Q: A tyrosine on one of the target's helices meets both a helix and the strands of a 91-residue minibinder. The target is an SDR family NAD(P)-dependent oxidoreductase from Mycobacteroides abscessus, possibly just one domain.

Target sequence: MRVNPSEPRLVVVTGAGSGIGRATAMRFAKRGAHVVVTDLDLDTAIETVDLILAMGRNASAVQLDVTDPAHWADVARYVSIEYGVPDVLVNNAGIALGGPFLKLTPADWDRLL

Starting binder: DDDDEDEELEREARFIRLLAQARAKLAKEEDPDSSKRVLIPLTFGKGGLKVVPPLPRNQLDKFKERFEDMAEDPDFAPSAEAALAAIDAAQ

Co-folded model of the target and the binder:
């Protein structure tokens, strides 16, 4: 019987253009997850993605103002269409991550907004 | 008004879905070298959300062919032409 540990495959990290958020995004990428790197400053999000790509891993950058509900709706829609439902949302930019946000369905994305 | 906005969002969603399908299909055909990707800036949604997905460098010609085909469809032409320009600028 194969043991299939719960390894996240798609992770969204807010505030991931620098600091702790960047380090978190890179840790998930090292574990093989596709990381959606978001930051208010798109240039720093791109820098984090470049670092992940240099590791031979995969990531996308998204400009996100976490205080703007319309941005959250657009991010949820984009990620759902392009990649699917994230396994993990790390809201590093301003809100502590709660239990129901660790596994997201389309309905979970609607609740974030 | 709201009807025009909904139609644009639907076209953008269809474009992104076609791109995601192309990426998934091409990943099955090759073991992509993930250290060699090109970041292609796109916009999405009413607020102009800036998104930057990576495309495999060793498959850029296949993506260009896909975008050229999509550019023949009036529904996708603006998005496809923008993507082609982004690829050209990255090369």
């Amino acid at each position: 019987m194969r043991v299939n540990p719960s390894e996240p495959r798609l992770v969204v990290v807010t505030g991931a253009g620098s600091g702790i958020g960047r380090a978190t995004a890179m840790r998930f990428a090292k574990r093989g997850a596709h990381v959606v790197v978001t930051d208010l400053d798109l240039d720093t999000a791109i820098e984090t993605v470049d670092l992940i790509l240099a590791m031979g891993r995969n990531a996308s950058a998204v400009q996100l103002d976490v205080t703007d509900p319309a941005h959250w709706a657009d991010v949820a829609r984009y990620v759902s269409i392009e990649y699917g439902v994230p396994d993990v949302l790390v809201n590093n930019a301003g809100i502590a991550l709660g239990g129901p946000f660790l596994k997201l369905t389309p309905a979970d994305w609607d609740r974030l907004l | 008004d709201d009807d025009d906005e909904d139609e644009e969002l639907e076209r953008e969603a269809r474009f992104i879905r076609l791109l995601a399908q192309a990426r998934a299909k091409l990943a099955k055909e090759e073991d992509p070298d993930s250290s060699k990707r090109v970041l292609i800036p796109l916009t999405f949604g009413k607020g102009g959300l800036k998104v930057v997905p990576p495309l495999p460098r060793n498959q850029l010609d296949k993506f260009k062919e896909r975008f050229e085909d999509m550019a023949e469809d009036p529904d996708f032409a603006p998005s496809a032409e923008a993507a082609l320009a982004a690829i050209d600028a990255a090369q």

How do they fit together?

A: All structures and outcomes here are computed predictions, not measurements. The tyrosine is target Tyr78, contacted by binder Ile16, Phe44 and Val51. The binder's first helix also lies against target Ile81 and Glu82. Its second strand pairs with a target strand, through backbone hydrogen bonds from binder Lys50 and Val52 to target Gln63 and Ala61. Each variant is compared with the baseline, the best design so far.

Q: Does E5D+G47R make this a better or a worse binder?

A: A better one, by prediction. Binder Gly47, in a loop, only grazes target Asp74, whereas arginine reaches it with a salt bridge. Position 5 in the first helix has no stable contact either way. The new charge pair is the likelier cause, though neither mutation is tested alone. Both enter the baseline.

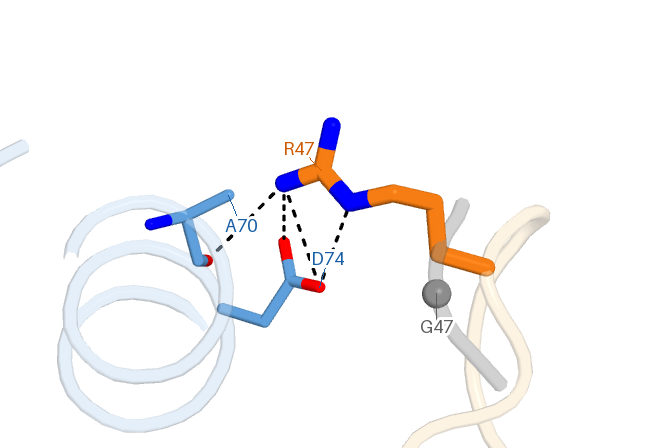
G47R near target Ala70 and Asp74, with the old side chain gray, the new one orange and target residues blue. Throughout, dashed lines are the polar contacts of just the one model drawn; the text counts only contacts that most of the models share.

Q: How would you characterise the effect of F44I+P53L?

A: Favourable: modelled binding improves, and both are kept. In the binder's first strand, Ile44 rests against target Tyr78 as phenylalanine did. In the second, Leu53 retains proline's light contacts with target Ser60 and Tyr78 and brushes Tyr83. Binder Arg37 and Leu49 lose some packing, so the contacts do not readily explain the gain.

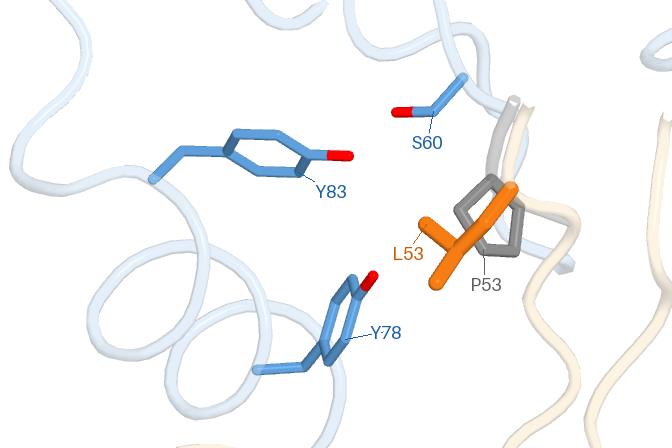
P53L beside target Ser60, Tyr78 and Tyr83.

Q: What does E12Q+Q59F do to binding?

A: It weakens predicted binding, so the baseline stays. Binder Glu12, in the first helix, has no lasting contact, and glutamine only skims target Asp74 and Arg77. Position 59, in the second helix, remains off the interface. Binder Arg37 gains a hydrogen bond to target Asn58, and binder Leu49 regains target Asp74, leaving the decline unexplained.

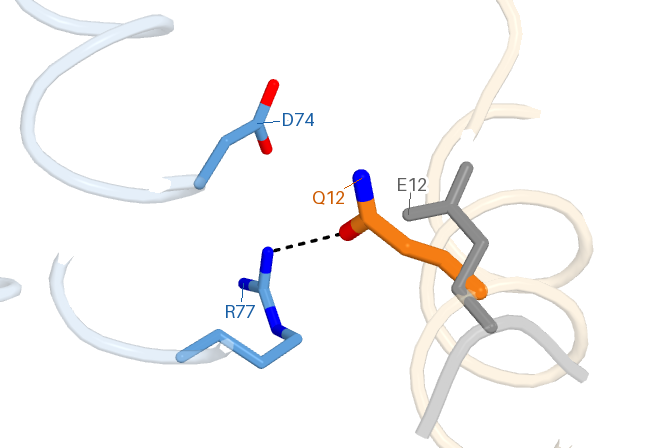
E12Q with target Asp74 and Arg77.

Q: Does E8D+E12Q improve complementarity at the interface?

A: No, computed binding worsens, and the pair is dropped. Binder Gln12 again grazes target Asp74 and Arg77, and binder Leu49 again meets that aspartate. Position 8 engages nothing before or after. Aspartate favours helices less than glutamate does, which might matter, but the two mutations cannot be separated.

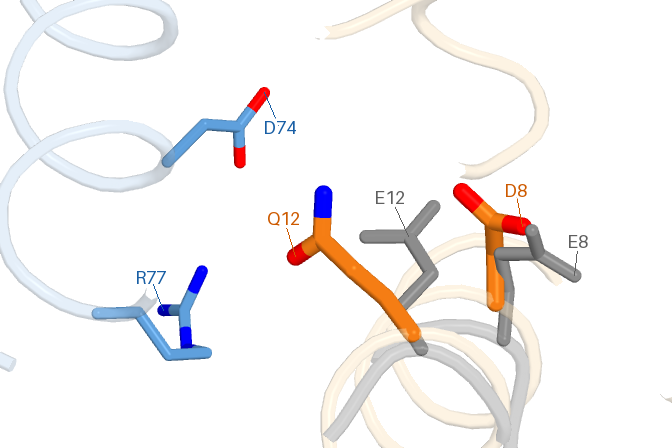
E12Q and E8D, shown with target Asp74 and Arg77.

Q: Is the I16F+K50V variant a stronger binder?

A: No, it is predicted to be far weaker and is discarded. In the baseline, binder Ile16 nestles among target Tyr78, Ile81 and Glu82, while binder Lys50 lies along target Leu42 and Gln63. The variant cannot be placed reliably, so crowding by phenylalanine and valine's shorter reach are only possibilities.

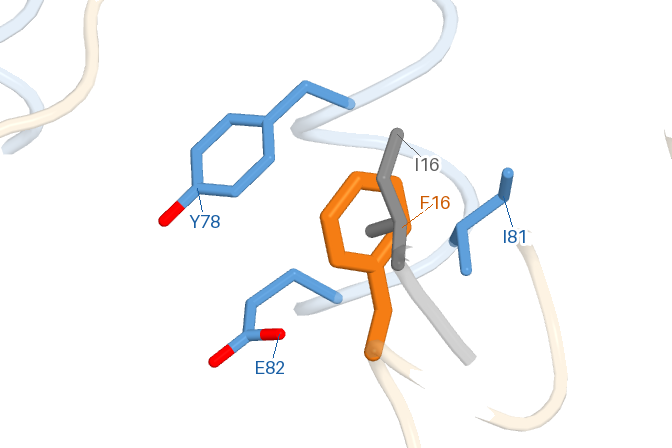
I16F with target Tyr78, Ile81 and Glu82.

Q: With R23F+P54V, is binding increased, decreased or unchanged?

A: Sharply decreased in the prediction, so neither is kept. Binder Arg23, on the first helix, makes a salt bridge to target Glu82 and a hydrogen bond to Tyr83, which phenylalanine cannot supply. Binder Pro54, on the second strand, sits against target Leu53 and Ser60. No dependable arrangement emerges for the variant, leaving the cause uncertain.

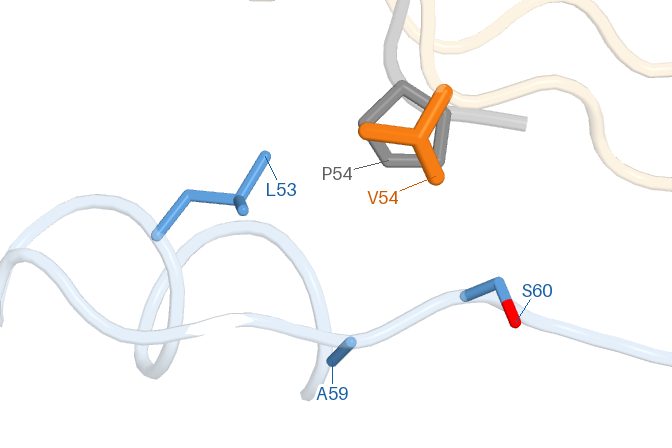
P54V, with the variant laid onto the earlier design's pose, near target Leu53, Ala59 and Ser60.

Q: Does D6E+L9A+E12Q+F63M give a better or a worse binder?

A: A better binder is predicted, and all four carry forward. Shrinking Leu9 in the binder's first helix leaves it scarcely touching target Arg77. Binder Gln12 now hydrogen-bonds to that arginine and packs against target Asp74. Helical positions 6 and 63 stay clear of the target. Glutamine formed no such bond alongside Leu9, so alanine may give it room.

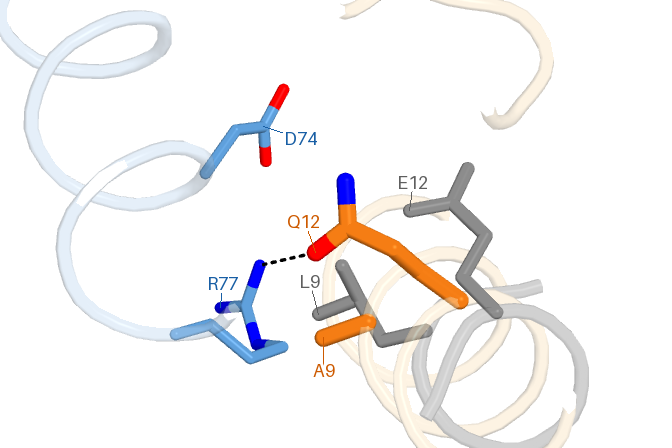
L9A and E12Q beside target Asp74 and Arg77.

Q: How would you describe the effect of A9L+A20M?

A: Very unfavourable: modelled binding suffers greatly, and the baseline stands. Binder Leu9 presses against target Arg77 again, and binder Gln12 loses its hydrogen bond, consistent with leucine getting in the way. Further along the helix, Met20 contacts target Glu82 as alanine did, adding bulk without a new partner. Either could contribute.

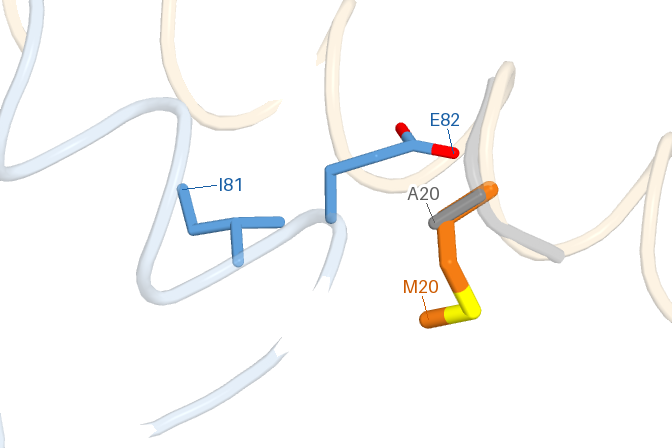
A20M beside target Ile81 and Glu82.

Q: What does A9S+L49F do to binding?

A: It weakens computed binding and is not adopted. Binder Ser9 turns alanine's faint contact with target Arg77 into a hydrogen bond. On the second strand, Phe49 keeps leucine's contacts with target Asp74, Val75 and Tyr78 and adds Val62. However, binder Ile44 loses target Tyr78, suggesting that the larger ring disturbs nearby packing.

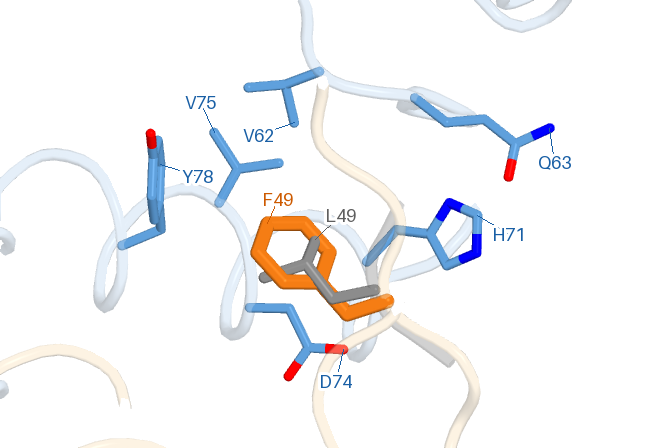
L49F among target Val62, Gln63, His71, Asp74, Val75 and Tyr78.

Q: Does D1G+E30G improve the fit with the target?

A: Predicted binding improves, and both join the baseline, but the contacts do not show why. Both positions lie in binder loops, with no persistent target contact before or after. Removing two negative charges might ease approach to a site containing several acidic residues, though that is conjecture.

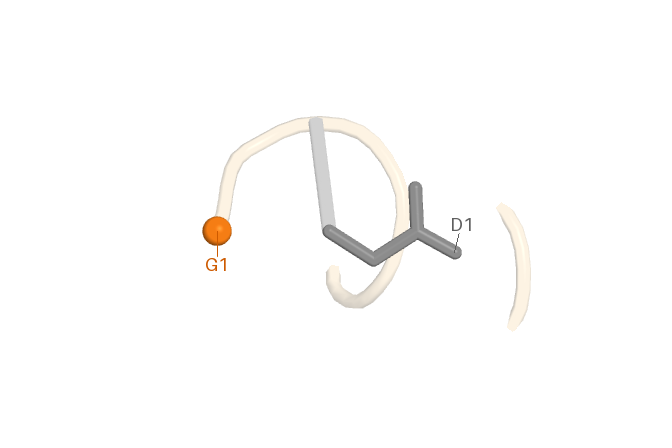
D1G, with the old binder laid onto the new pose and no target residue close enough to draw.

Q: Is R17H+P54S a stronger binder?

A: No, it is expected to be much weaker and is set aside. In the binder's first helix, His17 meets target Ile81 just as arginine did. Binder Pro54 packs against target Leu53 and Ser60, whereas serine only brushes target Leu53 and Ala59. Losing proline's packing and backbone rigidity is a plausible cause, although histidine may share the blame.

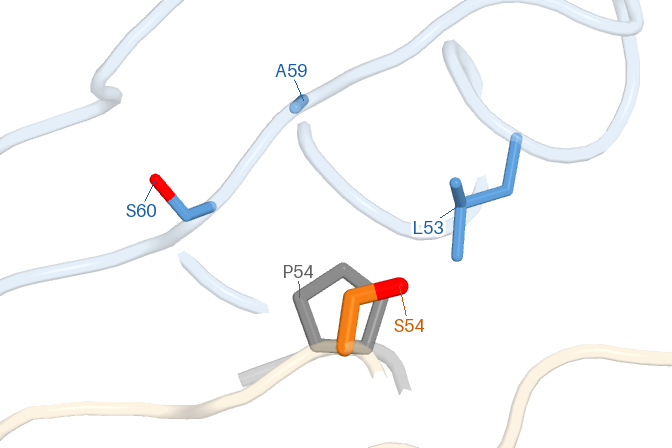
P54S near target Leu53, Ala59 and Ser60.

Q: Would you class binding with R23Y+L39M as increased, decreased or unchanged?

A: Greatly decreased, by prediction, so the baseline holds. Binder Tyr23 merely grazes target Glu82 and Tyr83, giving up arginine's salt bridge and hydrogen bond. On the first strand, Met39 retains leucine's contacts with target Val49 and Leu53 and adds Asp50. Binder Ser34 and Ser35 gain hydrogen bonds to the target backbone, but these apparently cannot make up for the losses.

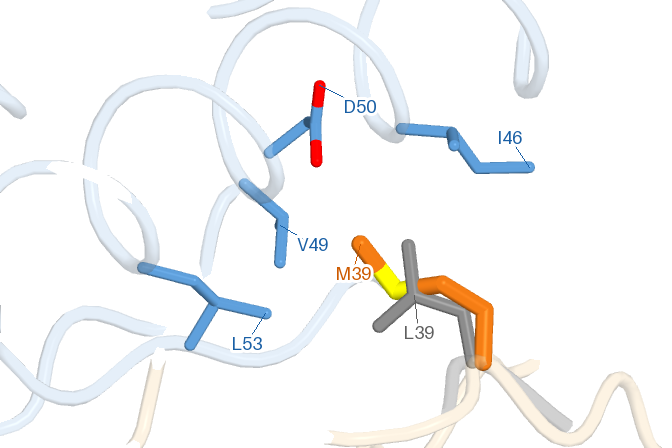
L39M with target Ile46, Val49, Asp50 and Leu53.

Q: Does V52W+L53I make the binder better or worse?

A: Far worse in the prediction, and the variant is rejected. Binder Trp52 keeps valine's backbone hydrogen bond to target Ala61 and still meets target Leu42 and Ile46, but stops packing against the alanine. Binder Lys50 also loses its packing with target Gln63. Binder Ile53, like leucine, touches only lightly, so tryptophan's bulk on the paired strand is the likelier problem.

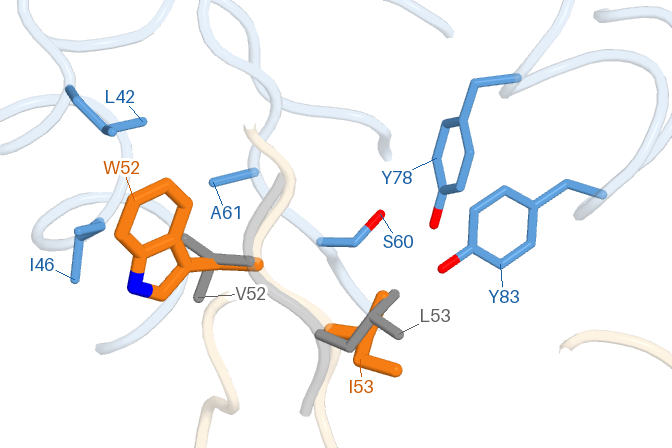
V52W and L53I with target Leu42, Ile46, Ser60, Ala61, Tyr78 and Tyr83.

Q: How would you characterise Q12R+L39Y?

A: Strongly unfavourable for computed binding, so neither stays. The variant has no trustworthy placement, leaving only the old contacts as clues. Arginine at binder position 12 would replace a hydrogen bond to target Arg77 with a like charge. Tyrosine may be too large where binder Leu39 meets target Val49 and Leu53.

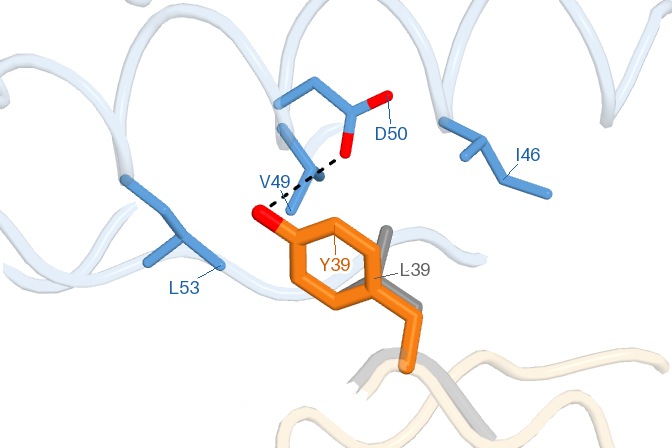
L39Y with target Ile46, Val49, Asp50 and Leu53.

Q: What does A9D+L53I do to binding?

A: It strengthens predicted binding, and both are carried forward. Where alanine hardly reached target Arg77, binder Asp9 packs against it and forms a salt bridge, despite lying near the like charge of target Asp74. Binder Ile16 and Leu19 gain contact with target Glu82. Binder Ile53 skims target Tyr78 and Tyr83 as leucine did, so the charge pair seems the likelier source of the gain.

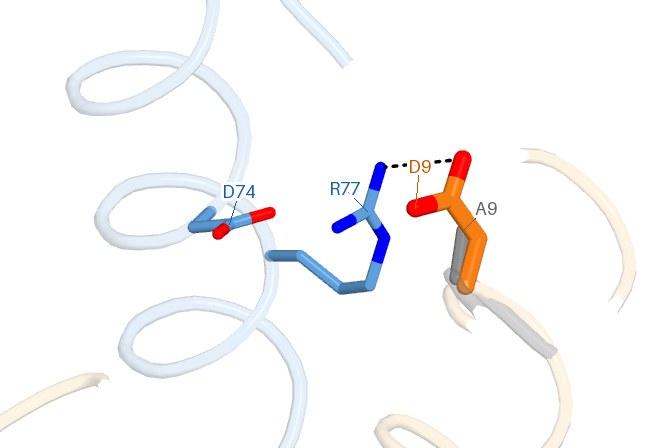
A9D beside target Asp74 and Arg77.

Q: Does Q12K+L49F improve complementarity?

A: No, modelled binding becomes much worse, and the baseline is retained. Binder Lys12 forms a salt bridge with target Asp74, but trades glutamine's hydrogen bond to target Arg77 for a nearby like charge. Binder Phe49 again adds target Val62 while binder Ile44 loses target Tyr78. Repulsion and disturbed packing may both contribute.

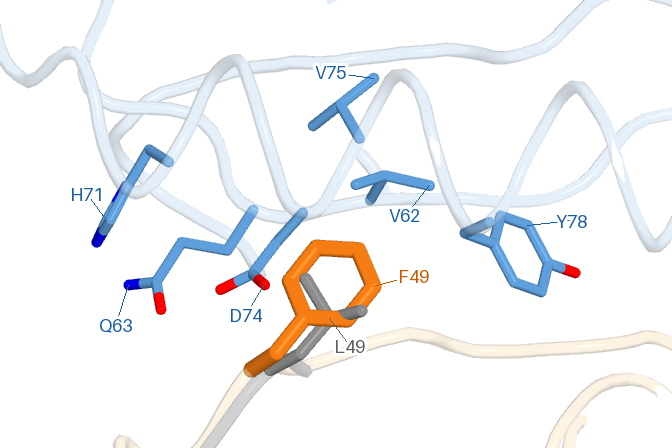
L49F with target Val62, Gln63, His71, Asp74, Val75 and Tyr78.

Q: Which design comes out best overall?

A: The baseline reached with A9D+L53I, which is predicted to bind far better than the start and has a confidently modelled interface. Relative to the start, it carries D1G+E5D+D6E+L9D+E12Q+E30G+F44I+G47R+P53I+F63M.

Final binder: GDDDDEEEDERQARFIRLLAQARAKLAKEGDPDSSKRVLIPLTIGKRGLKVVIPLPRNQLDKMKERFEDMAEDPDFAPSAEAALAAIDAAQ

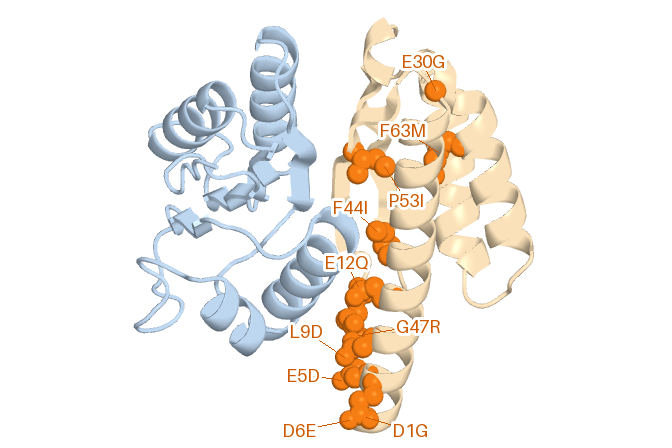
The final complex, with the target pale blue, the binder pale orange and side chains that differ from the start as orange spheres.

Q: What does this target want from a binder?

A: The predictions favour polar partners for the target's charged helix: binder Asp9 and Gln12 for target Arg77, binder Arg47 for target Asp74, and binder Arg23 for target Glu82 and Tyr83. Around target Tyr78, they favour medium-sized aliphatic side chains, namely binder Ile16, Ile44, Leu49 and Val51. They also favour keeping binder Lys50 and Val52 paired with the target strand, Pro54 just beyond them, and Leu39 against target Val49 and Leu53.

Because the mutations come in groups, individual blame is inferred. Still, the predictions disfavour variants with aromatic rings at binder positions 16, 23, 39, 49 or 52, a replacement for Pro54, or a positive charge at position 12, beside target Arg77.